The target is a helix-turn-helix protein from Cohaesibacter.

Target sequence: MCDSGHPLQVFMDLKKWKQIEAADALGCAASTISRILKDDRWPPAEMINAVEHLSCGAITFQSFQAYFRNQEAGDAA

Starting nanobody, numbered sequentially along the chain: EVQLVESGGGVVQPGGSLRLSCVASRIISRIHSMAWYRQTPGNQRDWLATIFENGRTVYADSVKGRFTVSRDNAKNTVYLQMNSLRPEDTALYYCRDAYPDYWGQGTLVTVSS

A model of the two together, with the target as the first chain:
């Protein structure tokens, strides 16, 4: 998976879900999703698992690992 | 009870094509995301492609442009069209229905020079 955005946002784009629809499917408040995306944070483990199941493997824990590894490496440009 | 059965595997030369099928026995009347994976000996299953219920598709970089996933809901079947096959595509190919999380037994694809 090579998309450059936050994997939770990539997941929502693939499903064509707004934050409220994603929140309903993931069992959380829309504000929880908004905060994760705005603050560029790791989601809770349960949310990552749900995203993997609902994307049938397209987005996984490794997707988040890769995303945050790139962020930590400091995109100097 | 749901069973996924892959078929269409075989032996092909490099550059060849194969079309895999994954047939779901009864109960898959609900719209689900479905995926293809492959596995080589001693390794974990590698995700290849997902087709979402809305028709969106996504592919692993290693197969993007060469493989195409499609779905025929009337037949409860998902297909994987594999073109420009390479020896490294040799693997046991699985389909997956992520909800509740079913896997088939796999179909073997051998690409030999």
């Amino acid at each position: 998976m090579c998309d450059s955005g936050h994997p939770l946002q990539v997941f929502m784009d693939l499903k064509k879900w707004k934050q409220i629809e994603a929140a309903d499917a993931l069992g959380c408040a829309a504000s929880t999703i908004s905060r994760i995306l705005k603050d560029d944070r790791w989601p809770p483990a349960e949310m990552i698992n749900a995203v993997e199941h609902l994307s049938c493997g397209a987005i996984t824990f490794q997707s988040f690992q890769a995303y945050f590894r790139n962020q930590e490496a400091g995109d100097a440009a | 009870e749901v069973q996924l059965v892959e078929s269409g595997g075989g032996v092909v030369q490099p550059g060849g094509s194969l079309r895999l099928s994954c047939v779901a026995s009864r109960i898959i009347s609900r719209i689900h995301s479905m995926a293809w994976y492959r596995q080589t000996p001693g390794n974990q299953r590698d995700w290849l492609a997902t087709i979402f219920e809305n028709g969106r598709t996504v592919y692993a970089d290693s197969v993007k442009g060469r493989f195409t996933v499609s779905r025929d809901n009337a037949k409860n079947t998902v297909y994987l069209q594999m073109n420009s096959l390479r020896p490294e595509d040799t693997a046991l190919y699985y389909c997956r229905d992520a909800y509740p999380d079913y896997w088939g037994q796999g179909t073997l694809v051998t690409v030999s020079s």

All structures here are computed, and every change in binding is a prediction rather than a measurement.

The first variant, Ala98→Ser in the binder's CDR3, is predicted to improve binding. Alanine lies against the target's His53 and Cys56, and its backbone hydrogen-bonds to His53. Serine keeps only the Cys56 contact, while the binder's Val58 comes to touch target Leu14. The small hydroxyl evidently fits, although the contacts do not make clear why it helps. This variant becomes the best design so far.

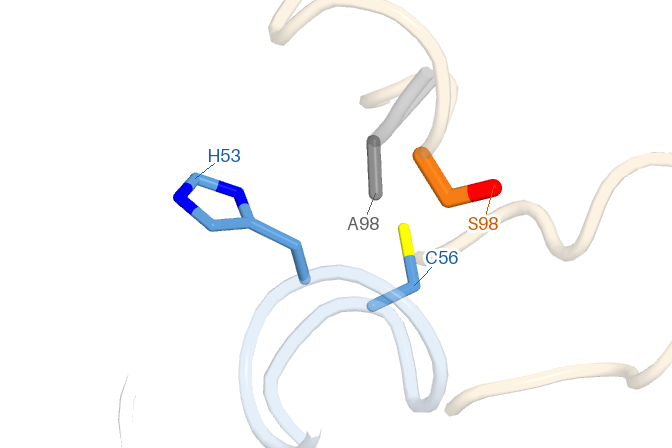
Ala98→Ser beside target His53 and Cys56, with the old side chain in gray, the new one in orange and the target's residues in blue. Here and below, any dashes link polar atoms that lie close in one sampled model; the discussion ignores those that don't recur across predictions.

Asn54→Gly, in CDR2, gives a predicted loss. Asparagine hydrogen-bonds to the backbone of the target's Leu14 and Lys15, whereas glycine only grazes target Lys16. The binder's Arg56 also loses its bond to the backbone of target Asp13. Some new packing appears nearby, but it apparently cannot replace these polar anchors, and Asn54 stays.

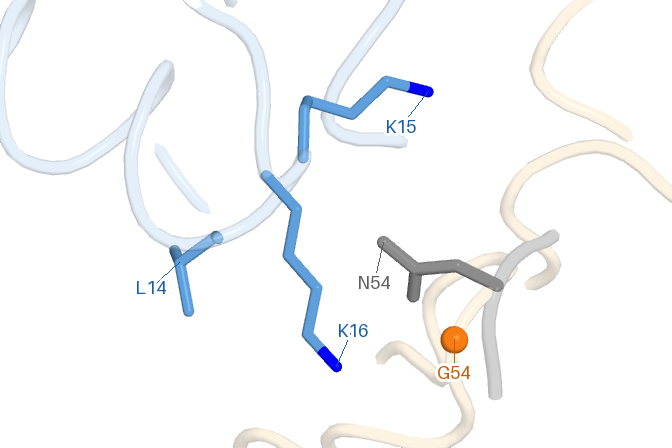
Asn54→Gly with target Leu14, Lys15 and Lys16.

With Arg96→Asp in CDR3, computed binding goes down sharply. In the best design so far, the arginine forms a salt bridge with the target's Glu52, hydrogen-bonds to its His53 and rests against its Cys56. The variant yields no reliable model of the complex. A short, negative side chain probably cannot reach these partners and may be repelled by the glutamate, so arginine is retained.

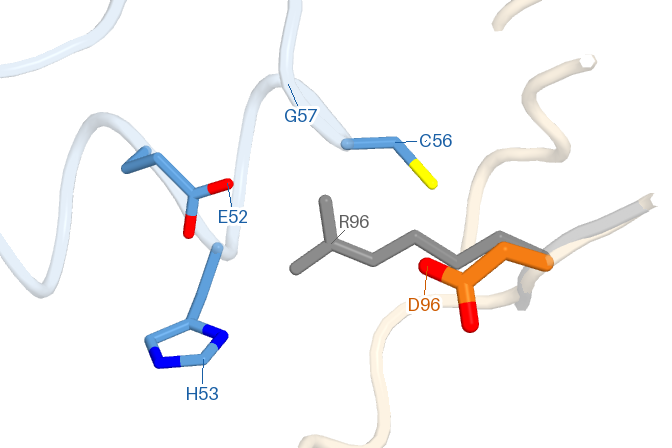
Arg96→Asp laid onto the earlier design's pose, with target Glu52, His53, Cys56 and Gly57.

The paired CDR2 changes Glu53→Asp/Arg56→Thr are predicted to stabilize the complex. Aspartate preserves the salt bridge to target Lys15 with a shorter side chain. Arg56 bonds to the backbone of target Asp13, but also lies against target Lys16, placing like charges close together. Threonine removes that pairing and instead touches target Leu14 and hydrogen-bonds to its backbone. Elsewhere, the binder's Tyr37 replaces its Thr50 in bonding to the backbone of target Cys56, and its Val58 leaves target Leu14. Relief of repulsion is a plausible contribution, but neither change is tested alone. Both are carried forward.

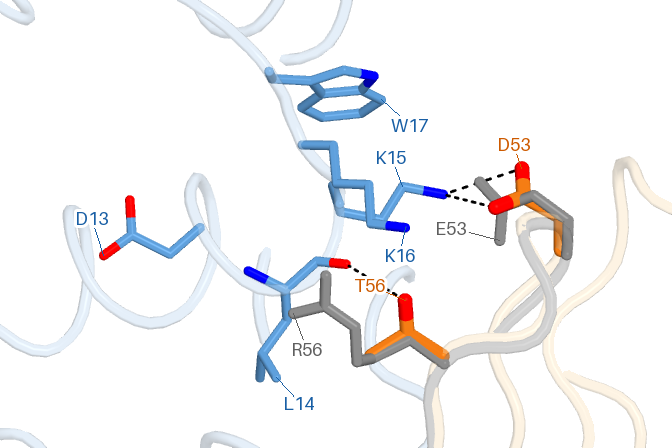
Glu53→Asp/Arg56→Thr with target Asp13, Leu14, Lys15, Lys16 and Trp17.

Val58→Gly, also in CDR2, is expected to make a weaker binder. Valine at this stage only brushes the target's Met1, Leu14 and Ala58, and glycine makes no lasting contact. The binder's Thr50 regains its bond to target Cys56, but Arg96 loses its salt bridge to target Glu52. Even a lightly engaged valine may help to seat the binder, or to stiffen its own strand, and it is kept.

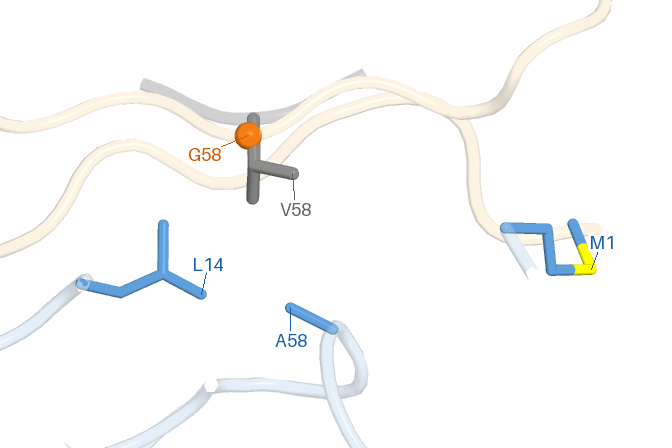
Val58→Gly with target Met1, Leu14 and Ala58.

Ser98→Ile brings a large predicted loss. In the current model, this CDR3 serine sits against target Cys56 and its backbone bonds to target His53. With isoleucine, the binder cannot be placed on the target with any confidence. Since alanine and serine are both accommodated, the likeliest reading is that there is too little room for a larger, branched side chain. Serine remains.

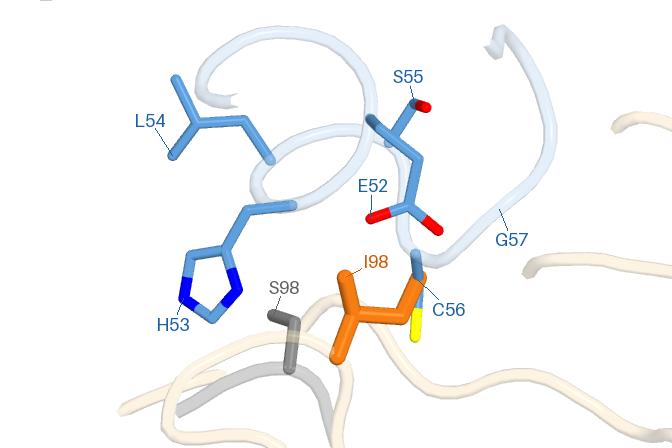
Ser98→Ile laid onto the earlier design's pose, with target residues Glu52 through Gly57.

Computed binding goes up with Phe52→Leu in CDR2. Leucine contacts the same target residues as phenylalanine: Leu14, Lys15 and Ser55. Around it, the binder's Val58 settles against target Leu14 and Ala58. The binder's Thr50 shifts its hydrogen bond from the backbone of target Ser55 to that of Cys56, which Tyr37 releases. A smaller, more flexible hydrophobic group may cover the same patch while letting its neighbours sit closer. Leu52 joins the best design so far.

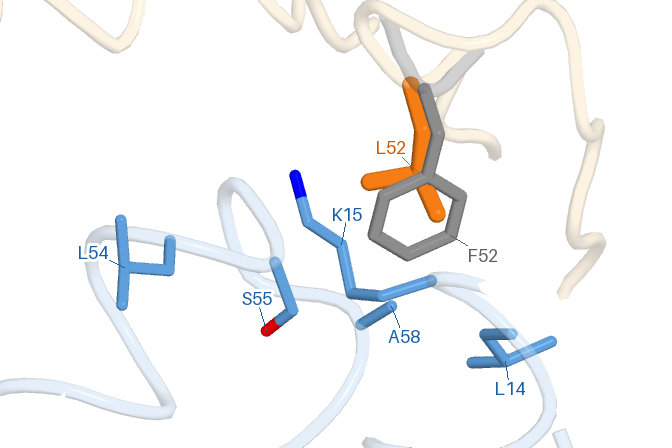
Phe52→Leu with target Leu14, Lys15, Leu54, Ser55 and Ala58.

Thr56→Gln is predicted to impair binding. The CDR2 threonine hydrogen-bonds to the backbone of target Leu14, while the longer glutamine gives up that bond and lies against target Lys16. Both side chains are neutral and polar, so polarity alone seems insufficient. A hydroxyl held close to the binder's main chain is probably better placed to meet the target backbone, and threonine is kept.

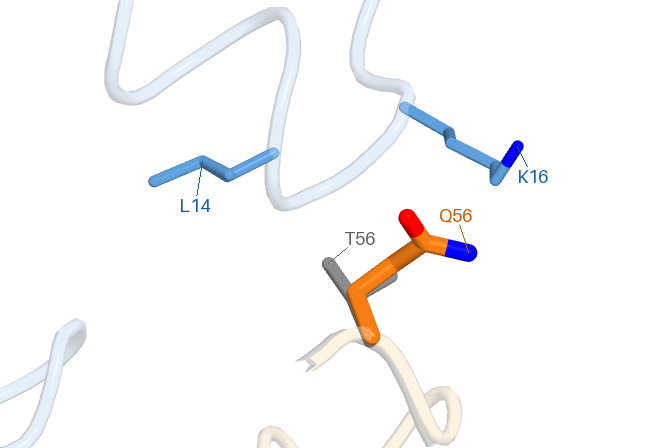
Thr56→Gln with target Leu14 and Lys16.

Leu52→Tyr is predicted to destabilize the complex severely. Leucine's contacts with the target's Leu14, Lys15 and Ser55 give way to a model with no dependable binding position. Phenylalanine is accommodated here in earlier designs, so the ring alone is unlikely to be the explanation. Tyrosine's hydroxyl adds length and needs a polar partner, and this patch may allow for neither. The design keeps Leu52.

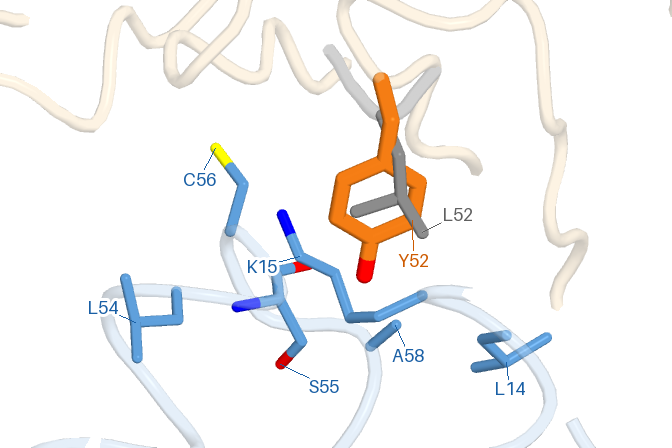
Leu52→Tyr laid onto the earlier design's pose, with target Leu14, Lys15, Leu54, Ser55, Cys56 and Ala58.

Val58→Leu/Tyr59→Asp, at adjacent CDR2 positions, is expected to give a much weaker binder. Valine touches both Leu14 and Ala58 of the target, but leucine holds only Leu14. Tyrosine makes a glancing contact with target Met1, which aspartate does not maintain. The binder's Ser33 and Thr50 gain bonds to the backbone of target Leu54 and Ser55, respectively, without rescuing the variant. This pair alone cannot show which change is responsible, and neither is adopted.

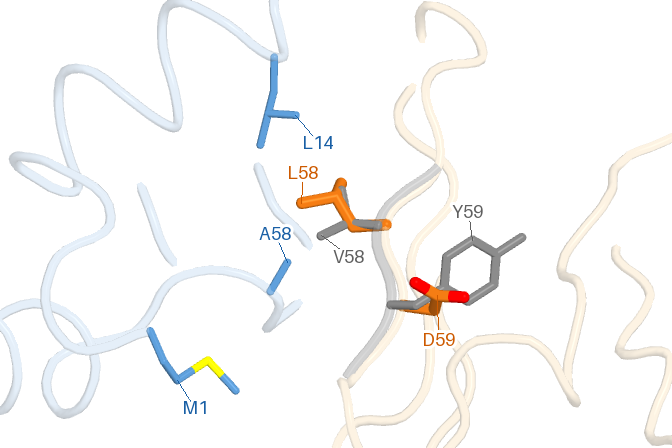
Val58→Leu/Tyr59→Asp with target Met1, Leu14 and Ala58.

Val58→Leu on its own also gives a predicted loss, though a smaller one. Leucine now touches both target Leu14 and Ala58, as valine does, and the same added bonds from the binder's Ser33 and Thr50 appear. The contacts therefore do not explain the decline. Since glycine also fares worse, valine's size and branching may simply suit the site, and it stays. The comparison suggests that Tyr59→Asp adds to the cost in the previous variant, even though that tyrosine scarcely meets the target.

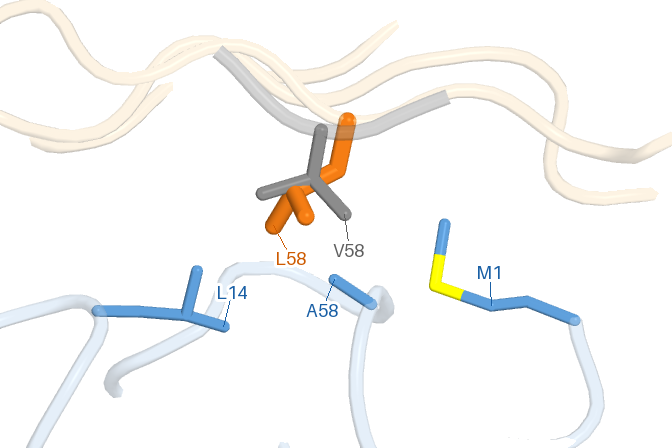
Val58→Leu with target Met1, Leu14 and Ala58.

For Ser33→Thr in CDR1, computed binding falls steeply. Serine is only in light contact with the target's Leu54 and Cys56, yet threonine leaves the complex without a trustworthy model. The hydroxyl is preserved, which points to the added methyl group, perhaps through crowding or a restricted side-chain orientation. A position with little contact may still have little room to spare. Ser33 is retained.

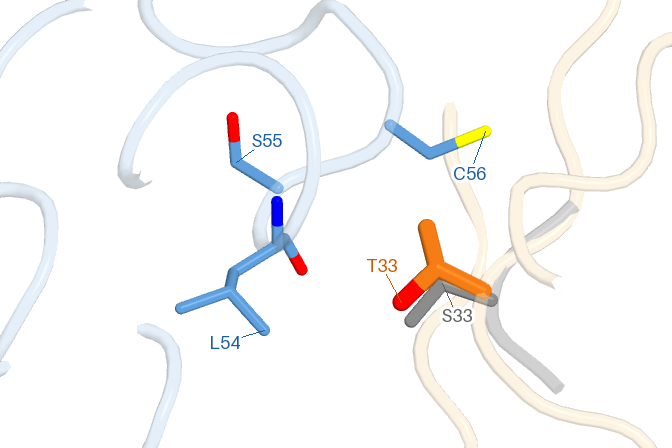
Ser33→Thr laid onto the earlier design's pose, with target Leu54, Ser55 and Cys56.

Thr56→Leu/Asp101→Glu, spanning CDR2 and CDR3, is predicted to impair binding. Leucine lies against target Leu14 but has no hydroxyl to reproduce threonine's bond to its backbone. Glutamate keeps the charge of aspartate, yet the longer side chain only skims target His53, against which aspartate rests. Either difference could account for the result, and both changes are dropped.

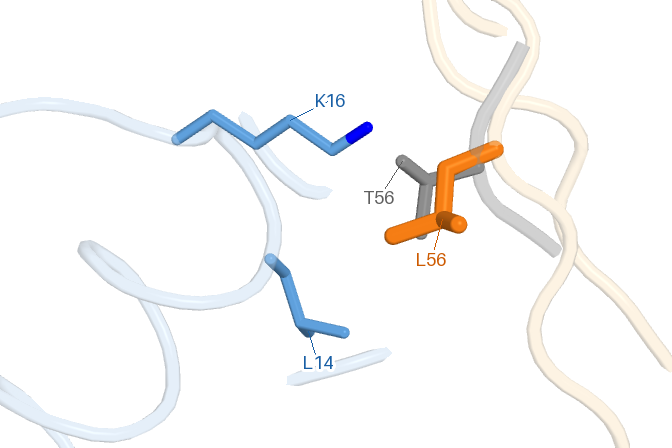
Thr56→Leu, from the paired variant, with target Leu14 and Lys16.

Asp53→Gln produces a large predicted loss. The CDR2 aspartate forms a salt bridge with target Lys15, and with glutamine no convincing arrangement of the complex emerges. Glutamate, which is almost the same size as glutamine, supports the bridge in the starting design. The missing negative charge is therefore a more likely cause than the added length, and aspartate stays.

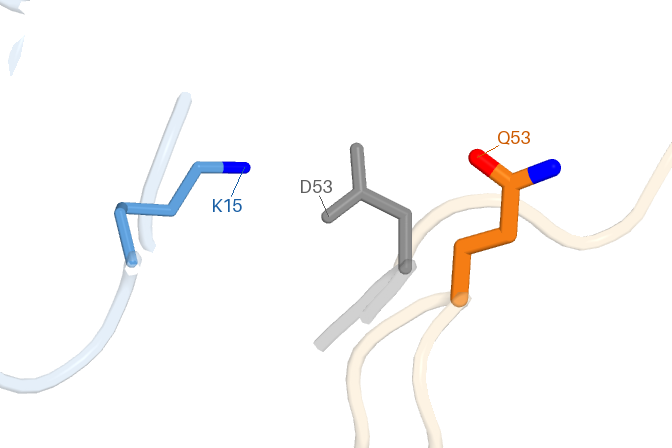
Asp53→Gln laid onto the earlier design's pose, with target Lys15.

Asp101→Arg is predicted to destabilize the complex. Aspartate lies against target His53, whereas arginine finds no steady partner on the target. Within the same CDR3, Arg96 loses both its salt bridge to target Glu52 and its contact with target Cys56. A second positive charge may displace Arg96, or the aspartate may normally help to position it. The change is not carried forward.

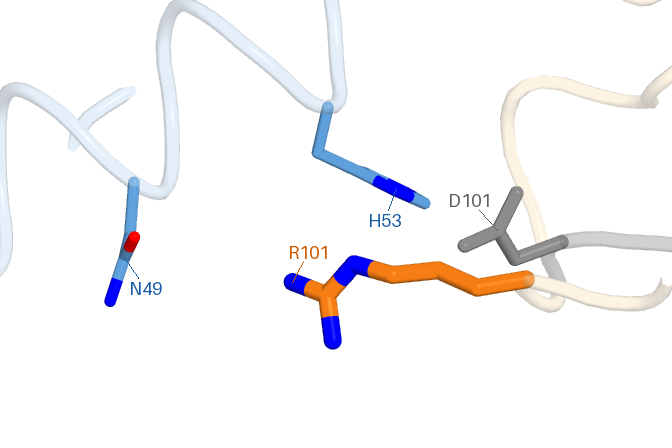
Asp101→Arg with target Asn49 and His53.

With Asp53→Asn/Thr56→Ile in CDR2, the variant is expected to be a far weaker binder. Asparagine still reaches target Lys15, but through a neutral hydrogen bond in place of the salt bridge. Isoleucine touches target Leu14 and Lys16 and loses threonine's bond to the Leu14 backbone. The effects cannot be separated, although the result agrees with the glutamine variant in suggesting that binder position 53 needs its charge. Both changes are set aside.

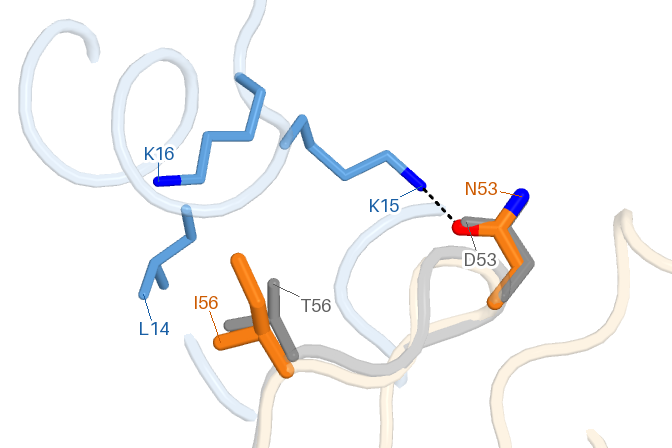
Asp53→Asn/Thr56→Ile with target Leu14, Lys15 and Lys16.

Computed binding goes down with Thr50→Val/Thr56→Ile, which removes hydroxyls from CDR2. Valine has nearly the shape of threonine but cannot make its bond to the backbone of target Cys56, and only grazes target Ser55, Cys56 and Ala58. Isoleucine again trades the bond to target Leu14 for packing against Leu14 and Lys16. The binder's framework Trp47 picks up a bond to the Cys56 backbone, while its Val58 leaves target Ala58. The decline is milder than when Ile56 accompanies Asn53, which hints that the lost charge weighs heavily in that pair. Both threonines are kept.

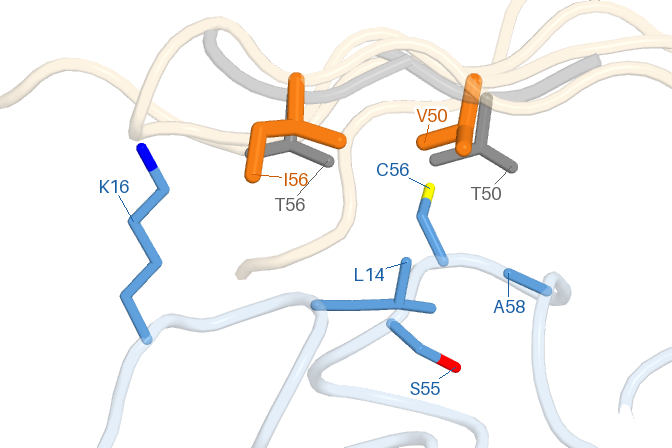
Thr50→Val/Thr56→Ile with target Leu14, Lys16, Ser55, Cys56 and Ala58.

The best design overall is the one reached with Phe52→Leu, carrying Phe52→Leu/Glu53→Asp/Arg56→Thr/Ala98→Ser relative to the start. It is predicted to bind far better than the starting nanobody, and its interface is modelled with confidence.

Final sequence: EVQLVESGGGVVQPGGSLRLSCVASRIISRIHSMAWYRQTPGNQRDWLATILDNGTTVYADSVKGRFTVSRDNAKNTVYLQMNSLRPEDTALYYCRDSYPDYWGQGTLVTVSS

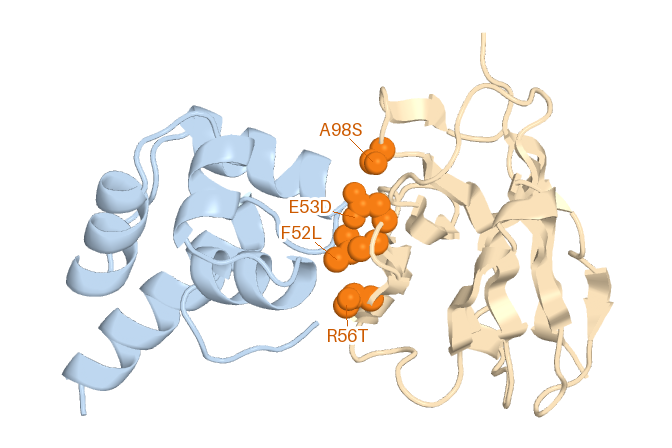
The whole final complex, with the target in pale blue, the binder in pale orange and the side chains that differ from the start as orange spheres.

The predictions favor a binder that engages two stretches of this target, Leu14 to Lys16 and Glu52 to Ala58, with a complementary charge for each. Binder position 53 is best acidic, facing target Lys15, and position 96 is best served by arginine, facing target Glu52. Around these salt bridges, short polar side chains meet the exposed target backbone: the binder's Asn54 at Leu14 and Lys15, its Thr56 at Leu14, and its Thr50 at Cys56, although Thr50 is only ever replaced as part of a pair.

For packing, the predictions favor moderate size. Leucine at binder position 52 covers target Leu14, Lys15 and Ser55, and valine at 58 meets target Leu14 and Ala58. Near target Cys56, serine is preferred at binder positions 33 and 98, and Asp101 rests on target His53. The binder's Ala35 and Trp47 complete the contact with target Cys56 to Ala58, but are never varied. The changes to avoid are those that neutralize or reverse the paired charges, add bulk at binder positions 33, 52 or 98, lengthen or remove the side chain at 58, place arginine at 101, or exchange a hydrogen bond to the target backbone for packing alone.